# Antibody Fv variants against a Methylobacterium PilZ domain-containing protein

The target was a PilZ domain-containing protein from Methylobacterium.

Target sequence: MGLVSARTDGHPGSRGEIILASRSPVVECRVLALTATGATLAVPAGTVVTDAITLAIAGEFVMRRCRVVWRRHRRLGVAFELPV

Starting Fv, with heavy (HC) and light (LC) chains each numbered sequentially: VH: QVQLVQSGAEVKKPGASVKVSCKASGYTGISLSMHWVRQAPGQGLEWMGRISVNNGNTKYAPRLQDRVTMTRDTSTSTVYMELSSLRSEDTAVYYCARGVPDSYGDLAYWGQGTTVTVSS VL: DVVMTQSPLSLPVTLGQPASISCKSSQSLLEGYGYQELNWFQQRPGQSPRRLIYEASNRASGVPDRFSGSGSGTDFTLKISRVEAEDVGVYYCMQDLQYPYTFGQGTRLEIK

Predicted structure:
């Protein structure tokens, strides 16, 4: 039994990091909405990210692989892939 | 239950470097960054920088940017702060601190502090 | 850099009486999603800082309910409803809206 549950403990308002590659600048974000299948993220103005990202939400036990499904001013919508 | 345990006190001469460690334990969720804050004797708190424990990315206070290096060892849950070209004004207690599972606000947990004394 | 200004810098208080500490920032700490990026810390003599309040008004886990935070934008207040002997120490506000994080100068609370 690992230390990480299958459930997410992240919440709306949680801090997050969008991780593109090792040692690359992270994009710090806030989780505005969170469901079992995706999230809405608030990001700094002018943020550019790839379509595939890894999302670390503080308080969760595993990072999430995500696809960016939409982009708007200072916001991203992401869909979760299966756990890595 | 979260513990941040720092390496012991250091005495250094001007021009030397110091490397302070901070080992995290008792935490089971994702943590985003470890921060370093210092406090000179009788003075307030100064943020030095942070390192992402997830990918090693760093951000440093502009005043220290050319002298500070932060690194991590994920296998031991340890981060390091190295300050080079030490001056007497670098005499301070150095703290590591981070946010943890509540996910709100930063610097929720602090290490015990490491005293670094720079003297001739 | 965001400048954080605390007042008073020295606060003698009679046991059992209320205390109030002001923190003003040089720019609004309201991030664009409605959160106030202001924290309060307590540092007892000889100890590491301890977080009391995050996001201006939320009490950290384990912090007694006599501590409360309020304010928005550039003006913030930490209140202690009834000062106890264990409250002696230095109190700092800090903004975590943007790097570098910056602290107020500290308010030394003493029992008179």
């Amino acid at each position: 039994m690992g230390l990480v549950s299958a459930r997410t403990d992240g919440h709306p308002g949680s801090r997050g990091e969008i991780i593109l590659a090792s040692r690359s600048p992270v994009v710090e974000c806030r989780v505005l909405a969170l469901t079992a299948t995706g999230a809405t993220l608030a990001v700094p103005a002018g943020t550019v990210v790839t379509d595939a990202i890894t999302l670390a939400i503080a308080g969760e036990f595993v990072m999430r692989r995500c696809r960016v499904v939409w982009r708007r001013h200072r916001r991203l919508g992401v869909a979760f892939e299966l756990p890595v | 239950q979260v513990q941040l345990v720092q390496s012991g006190a250091e005495v250094k001469k001007p021009g030397a470097s110091v490397k302070v460690s901070c080992k995290a334990s008792g935490y089971t969720g994702i943590s985003l960054s470890m921060h370093w804050v210092r406090q000179a004797p009788g003075q307030g708190l100064e943020w030095m920088g942070r390192i992402s424990v997830n990918n090693g990315n760093t951000k440093y206070a502009p005043r220290l940017q050319d002298r500070v290096t932060m690194t991590r060892d994920t296998s031991t849950s340890t981060v390091y702060m190295e300050l080079s070209s030490l001056r007497s004004e670098d005499t301070a207690v150095y703290y590591c601190a981070r946010g943890v599972p509540d996910s709100y606000g930063d610097l929720a947990y602090w290490g015990q502090g490491t005293t670094v004394t720079v003297s001739s | 850099d965001v400048v954080m200004t605390q007042s008073p810098l020295s606060l003698p208080v009679t046991l059992g009486q209320p205390a109030s500490i002001s923190c003003k920032s040089s720019q609004s700490l309201l991030e664009g999603y409605g959160y106030q990026e202001l924290n309060w810390f307590q540092q007892r003599p000889g100890q590491s800082p301890r977080r009391l309040i995050y996001e201006a008004s939320n009490r950290a886990s384990g912090v007694p309910d006599r501590f409360s935070g309020s304010g928005s934008g550039t003006d913030f207040t930490l209140k202690i409803s009834r000062v106890e002997a264990e409250d002696v120490g230095v109190y700092y506000c800090m903004q975590d809206l943007q790097y570098p994080y910056t602290f107020g100068q500290g308010t030394r609370l003493e029992i008179k």

All structures and binding outcomes here were predicted by computation, and none was measured in an assay.

## 1. HC N54M/N55T

HC N54M/N55T improved the modelled interface over the starting Fv, and this design became the parent. In CDR-H2, N54 had hydrogen-bonded to target E17, and N55 to the target backbone around R23. M54 kept the packing against target M63, while T55 lay against target I19 and V26. Nonpolar contact probably suited this hydrophobic patch.

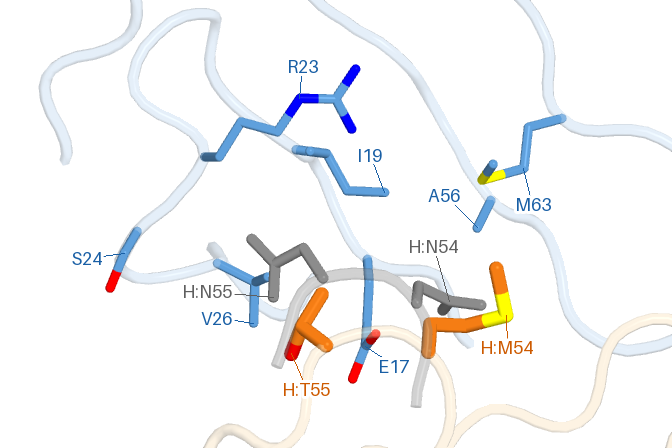
HC N54M/N55T, with old side chains in gray, new ones in orange, and target residues including E17, I19, V26 and M63 in blue. These views use one predicted model apiece and draw its polar contacts as dashes; the text follows the consensus of the predictions, so the two can differ.

## 2. HC N57D and LC E37Y

The design with HC N57D and LC E37Y was predicted to bind better and replaced the parent. HC D57 kept its contact with target V26 and added hydrogen bonds to that residue's backbone and to target S24. LC Y37 traded salt bridges with target R15 and R30 for packing and a hydrogen bond with R30. The new CDR-H2 bonds may have outweighed the lost charge pairs.

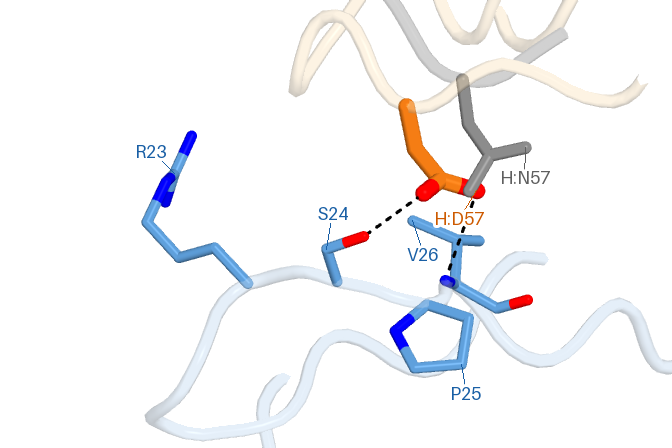
HC N57D beside target R23, S24, P25 and V26.

## 3. HC M54F/T55L

With HC M54F/T55L, the modelled interface deteriorated, so the parent was kept. The new side chains still met target M63, I19 and V26, but HC I30 lost contact with target I57 and M63. Extra bulk in CDR-H2 may have displaced the neighbouring CDR-H1.

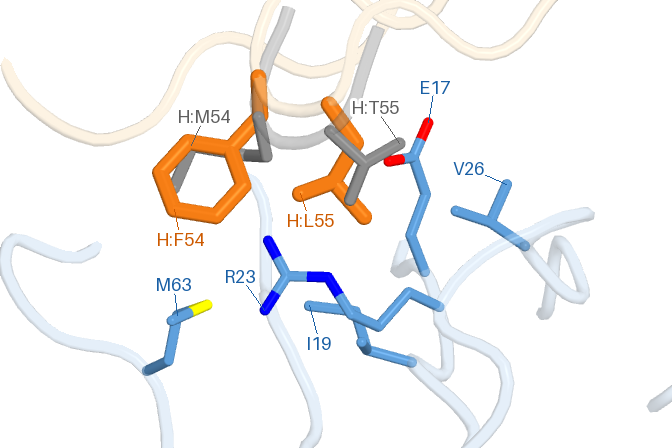
HC M54F/T55L with target I19, V26 and M63.

## 4. HC L32W and LC N58T

HC L32W with LC N58T was predicted to be strongly deleterious and was dropped. The variant could not be placed reliably on the target. In the parent, HC L32 sat against target R15, G16, E17, A56 and A58, whereas LC N58 made no consistent contact. An oversized tryptophan was therefore the likelier cause.

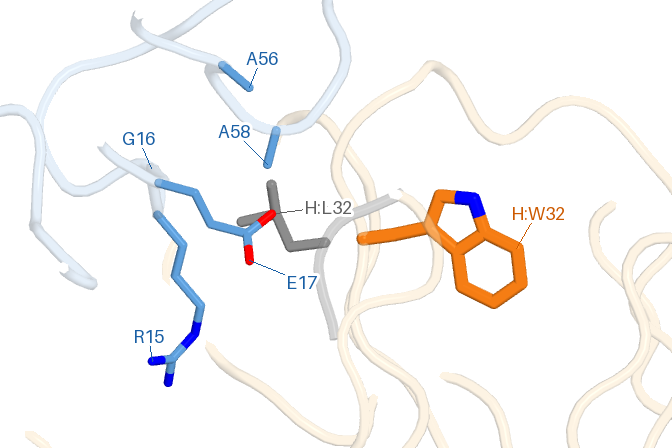
HC L32W among target R15, G16, E17, A56 and A58.

## 5. LC G32D/Y37G

LC G32D/Y37G was predicted to be beneficial, and both CDR-L1 mutations were carried forward. D32 formed a salt bridge with target R75, where glycine had offered no lasting contact. G37 gave up the tyrosine's interactions with target R30, but LC Y33 gained packing against target P12, R30 and A42. The added charge pair, the freed space or both could have helped.

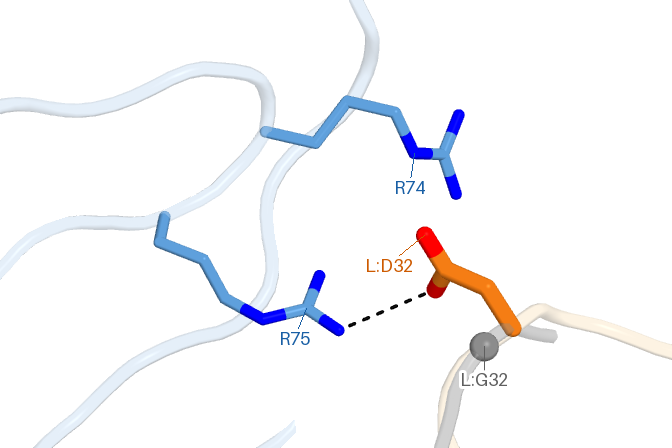
LC G32D near target R74 and R75.

## 6. HC R50L and LC E55R

Combining HC R50L with LC E55R gave a design predicted to bind far worse, and neither was retained. No dependable model of the complex emerged. HC R50 had formed a salt bridge with target E28, and LC E55 a hydrogen bond with target H11. Removing that bridge while adding positive charge near an arginine-rich surface plausibly spoiled the electrostatic match.

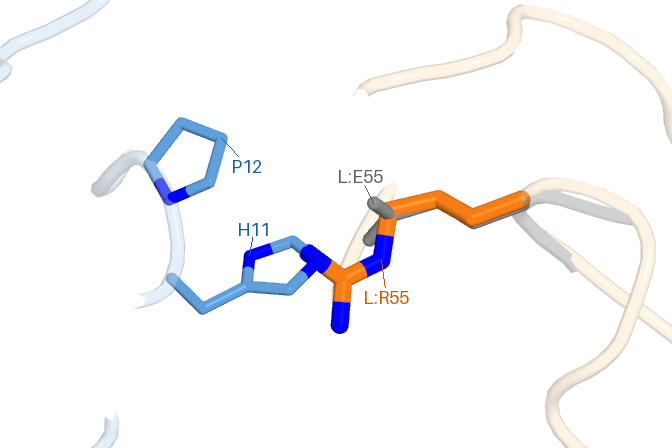
LC E55R, superimposed on the parent's pose, with target H11 and P12.

## 7. HC D57Y and LC Y99R

The modelled interface deteriorated with HC D57Y and LC Y99R, leaving the parent unchanged. HC Y57 touched target V26 but lacked the aspartate's hydrogen bonds. LC R99 replaced a hydrogen bond to target E28 with a salt bridge, yet also approached target R15, where repulsion may have offset the gain.

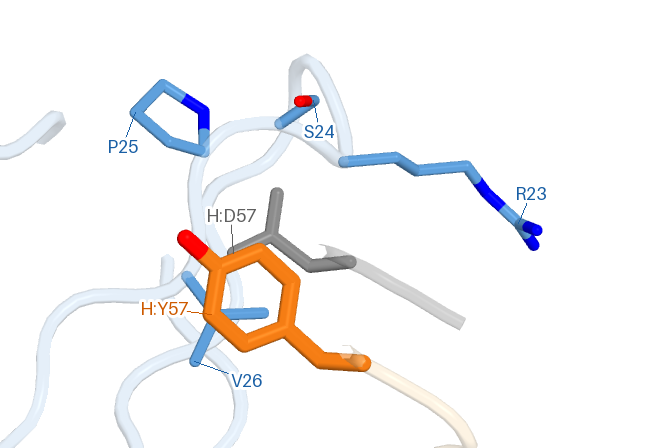
HC D57Y next to target R23, S24, P25 and V26.

## 8. HC D106N and LC Y99V

Together, HC D106N and LC Y99V were predicted to be deleterious and were set aside. In CDR-H3, N106 hydrogen-bonded to target R15, against which the aspartate had packed. In CDR-L3, V99 lost the tyrosine's hydrogen bond and packing with target E28. Either that loss or the removal of an acid beside an arginine could have been responsible.

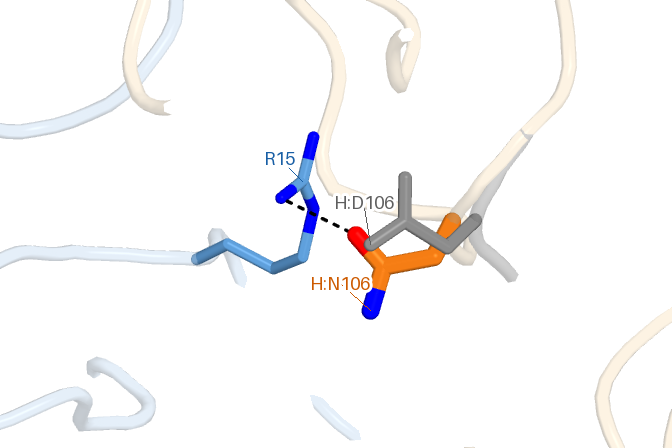
HC D106N beside target R15.

## 9. HC M54N/P101S

HC M54N/P101S was predicted to bind worse than the parent and went no further. N54 recovered its hydrogen bond to target E17, but HC S33 lost its own bond to that residue. In CDR-H3, S101 only grazed target A58 and G59, where proline had rested. The polar pair apparently cost packing without a net gain in bonding.

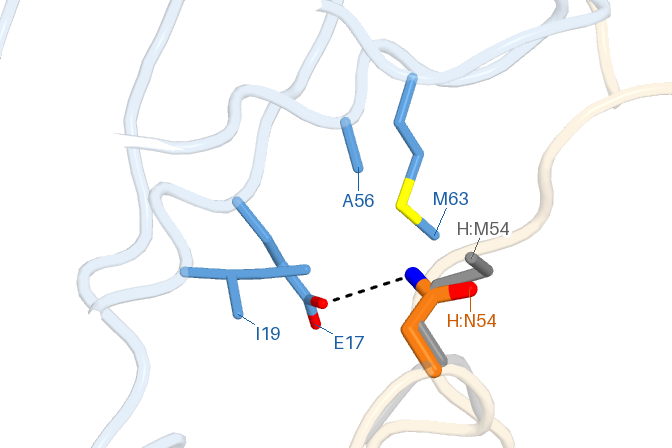
HC M54N with target E17, I19, A56 and M63.

## 10. LC Y33D

The single mutation LC Y33D improved the modelled interface and gave the new parent. The tyrosine had spread across target P12, R30, L32, A42 and R75. Aspartate kept the contact with target L32 and formed a salt bridge with target R30. LC E31 also paired with that arginine, while HC Y104 packed against it and bonded to the backbone of target V31. Matching charge seemed to matter more here than broad aromatic contact.

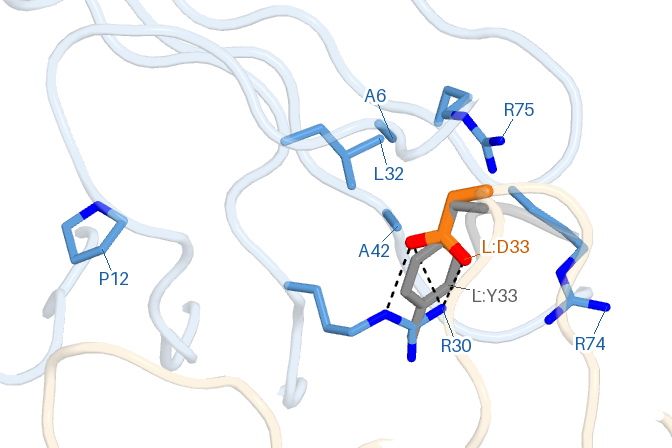
LC Y33D among target P12, R30, L32, A42 and R75.

## 11. HC P101E and LC D33Y

Pairing HC P101E with the reversion LC D33Y was predicted to be deleterious, and the parent stood. HC E101 still lay against target A58 and G59 but lost the backbone hydrogen bond to target S14. The salt bridges from LC positions 31 and 33 to target R30 disappeared, which probably contributed, given design 10.

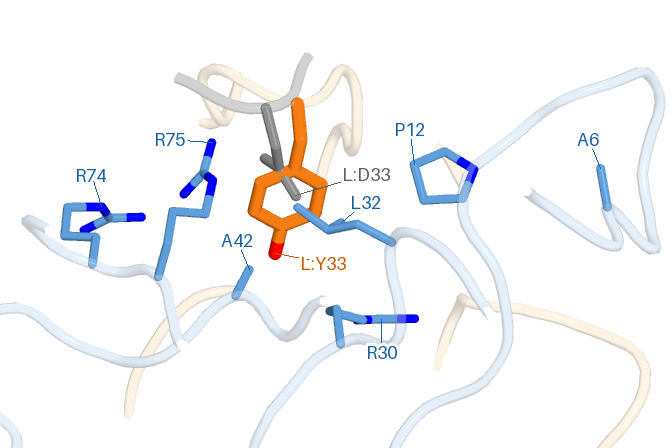
LC D33Y with target P12, R30, L32 and A42.

## 12. HC I30A and LC Y101R

HC I30A plus LC Y101R made the modelled interface deteriorate sharply, and both were discarded. In CDR-H1, alanine still touched target E60 and F61 but no longer reached A56, I57, V62 or M63. LC R101 brought a positive charge close to target R15. Lost hydrophobic packing and charge repulsion were both plausible causes.

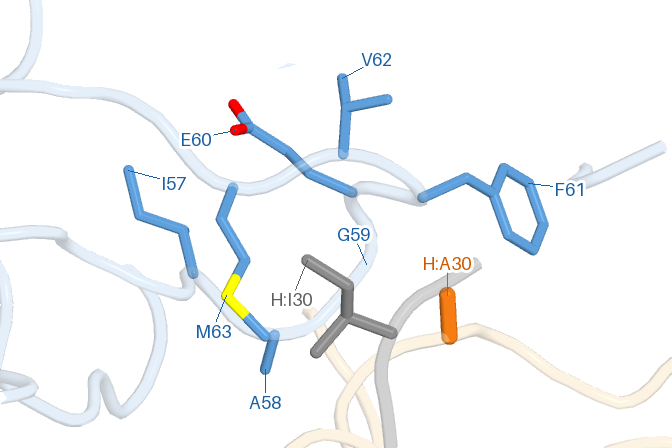
HC I30A against the target segment from I57 to M63.

## 13. HC T28A/D106L

Much worse binding was predicted for HC T28A/D106L, which was not kept. Local contacts changed little: A28 packed against target F61, and L106 stayed against target R15. Elsewhere, HC P101 lost its contacts with target S14 and A58. As in design 8, removing the acid near target R15 may have hurt, although neither design isolated that change.

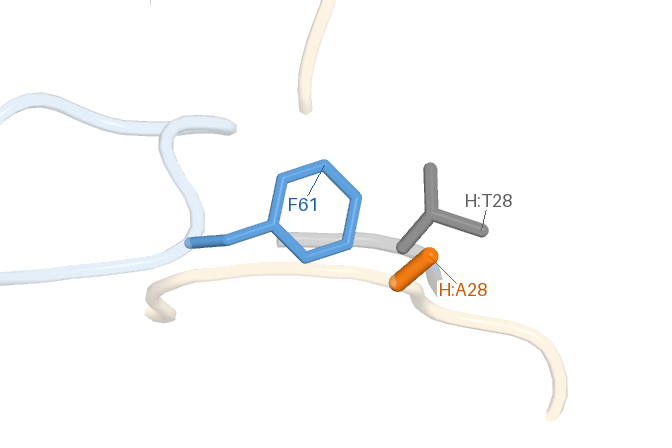
HC T28A beside target F61.

## 14. LC D33Y/Y35F

The LC D33Y/Y35F design was predicted to bind worse and did not replace the parent. F35 leaned on target R30 much as tyrosine had. Y33 again gave up the salt bridge to that arginine, and HC Y104 lost its bond to target V31, making the reversion the more likely cause.

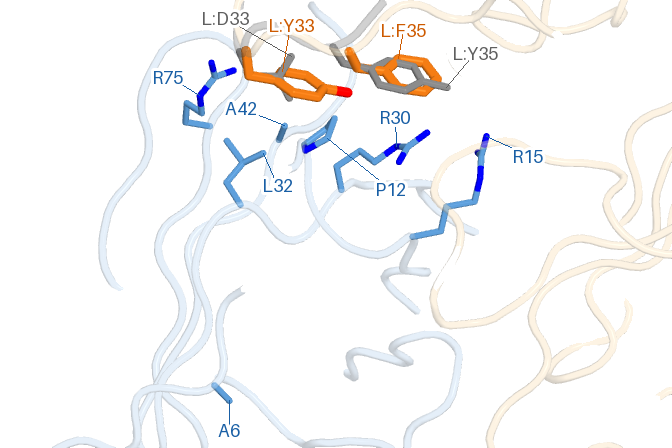
LC D33Y/Y35F with target P12, R15, R30, L32 and R75.

## 15. LC Y101G

On its own, LC Y101G was predicted to be deleterious, so the tyrosine stayed. This CDR-L3 residue had only brushed target R15, and direct contact did not explain the result. HC D57 and P101 both lost contacts, suggesting that the ring might support the neighbouring loops.

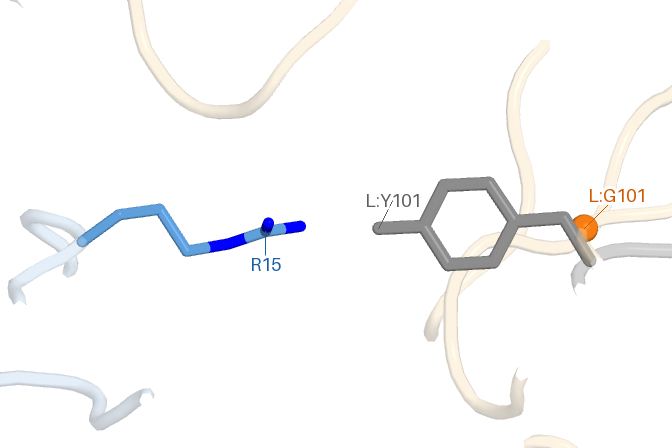
LC Y101G near target R15.

## 16. HC T55L and LC Y35R

With HC T55L and LC Y35R, the modelled interface deteriorated markedly, and the parent was retained. LC R35 sat close to the like charges of target R15 and R30. HC L55 still met target I19 and V26, but HC I30, M54 and D57 each lost contact. Repulsion may have compounded the crowding suspected in design 3.

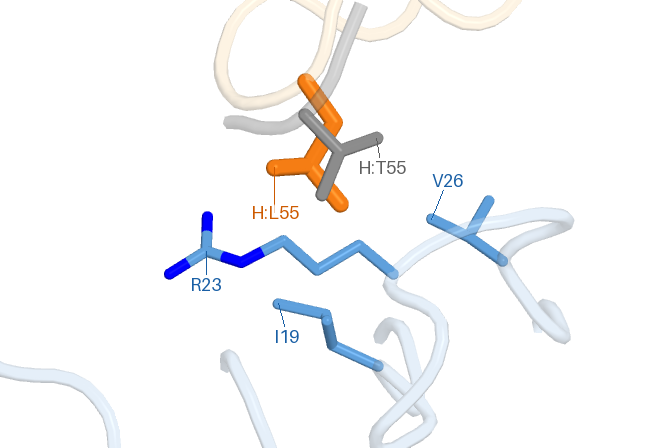
HC T55L with target I19, R23 and V26.

## Best design and what the predictions favor

Design 10 ranked highest and was predicted to bind far better than the starting Fv. It carried HC N54M/N55T/N57D and LC G32D/Y33D/E37G.

Final sequence: VH: QVQLVQSGAEVKKPGASVKVSCKASGYTGISLSMHWVRQAPGQGLEWMGRISVMTGDTKYAPRLQDRVTMTRDTSTSTVYMELSSLRSEDTAVYYCARGVPDSYGDLAYWGQGTTVTVSS VL: DVVMTQSPLSLPVTLGQPASISCKSSQSLLEDDGYQGLNWFQQRPGQSPRRLIYEASNRASGVPDRFSGSGSGTDFTLKISRVEAEDVGVYYCMQDLQYPYTFGQGTRLEIK

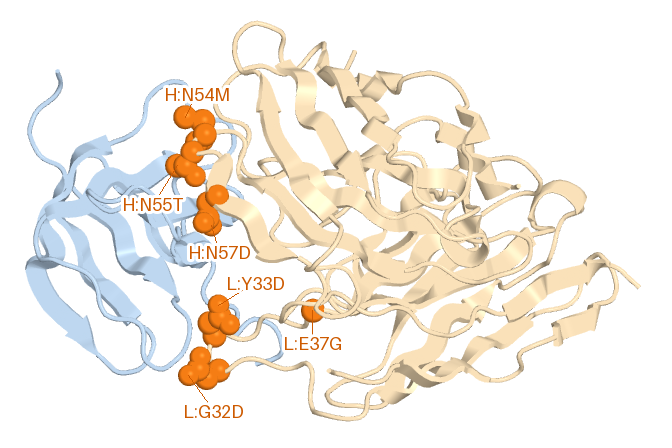
The final complex, with the target in pale blue, the Fv in pale orange and side chains that differ from the start as orange spheres.

The predictions favor an acidic light chain facing the target's arginines. LC E31 and D33 paired with target R30, LC D32 with target R75, LC E55 with target R7, and LC D96 with target R15. The target's acids call for complementary partners too: HC S33 and S52 for target E17, and HC R50 and LC Y99 for target E28.

On the heavy chain, the models favor medium-sized aliphatic residues at I30 and L32, against the target stretches A56 to M63 and R15 to E17. They also favor HC M54 and T55 on the target's I19, V26 and M63 patch, and a hydrogen-bond acceptor at HC 57. In CDR-H3, P101, Y104 and D106 supplied further packing.

Changes to avoid, by these predictions, are positive charge near target R15 and R30, extra bulk at HC 32, 54 or 55, a shortened HC 30, and loss of charge at HC 50 or 106. These inferences rest on paired mutations. Only the preferences for aspartate over tyrosine at LC 33 and tyrosine over glycine at LC 101 were tested alone.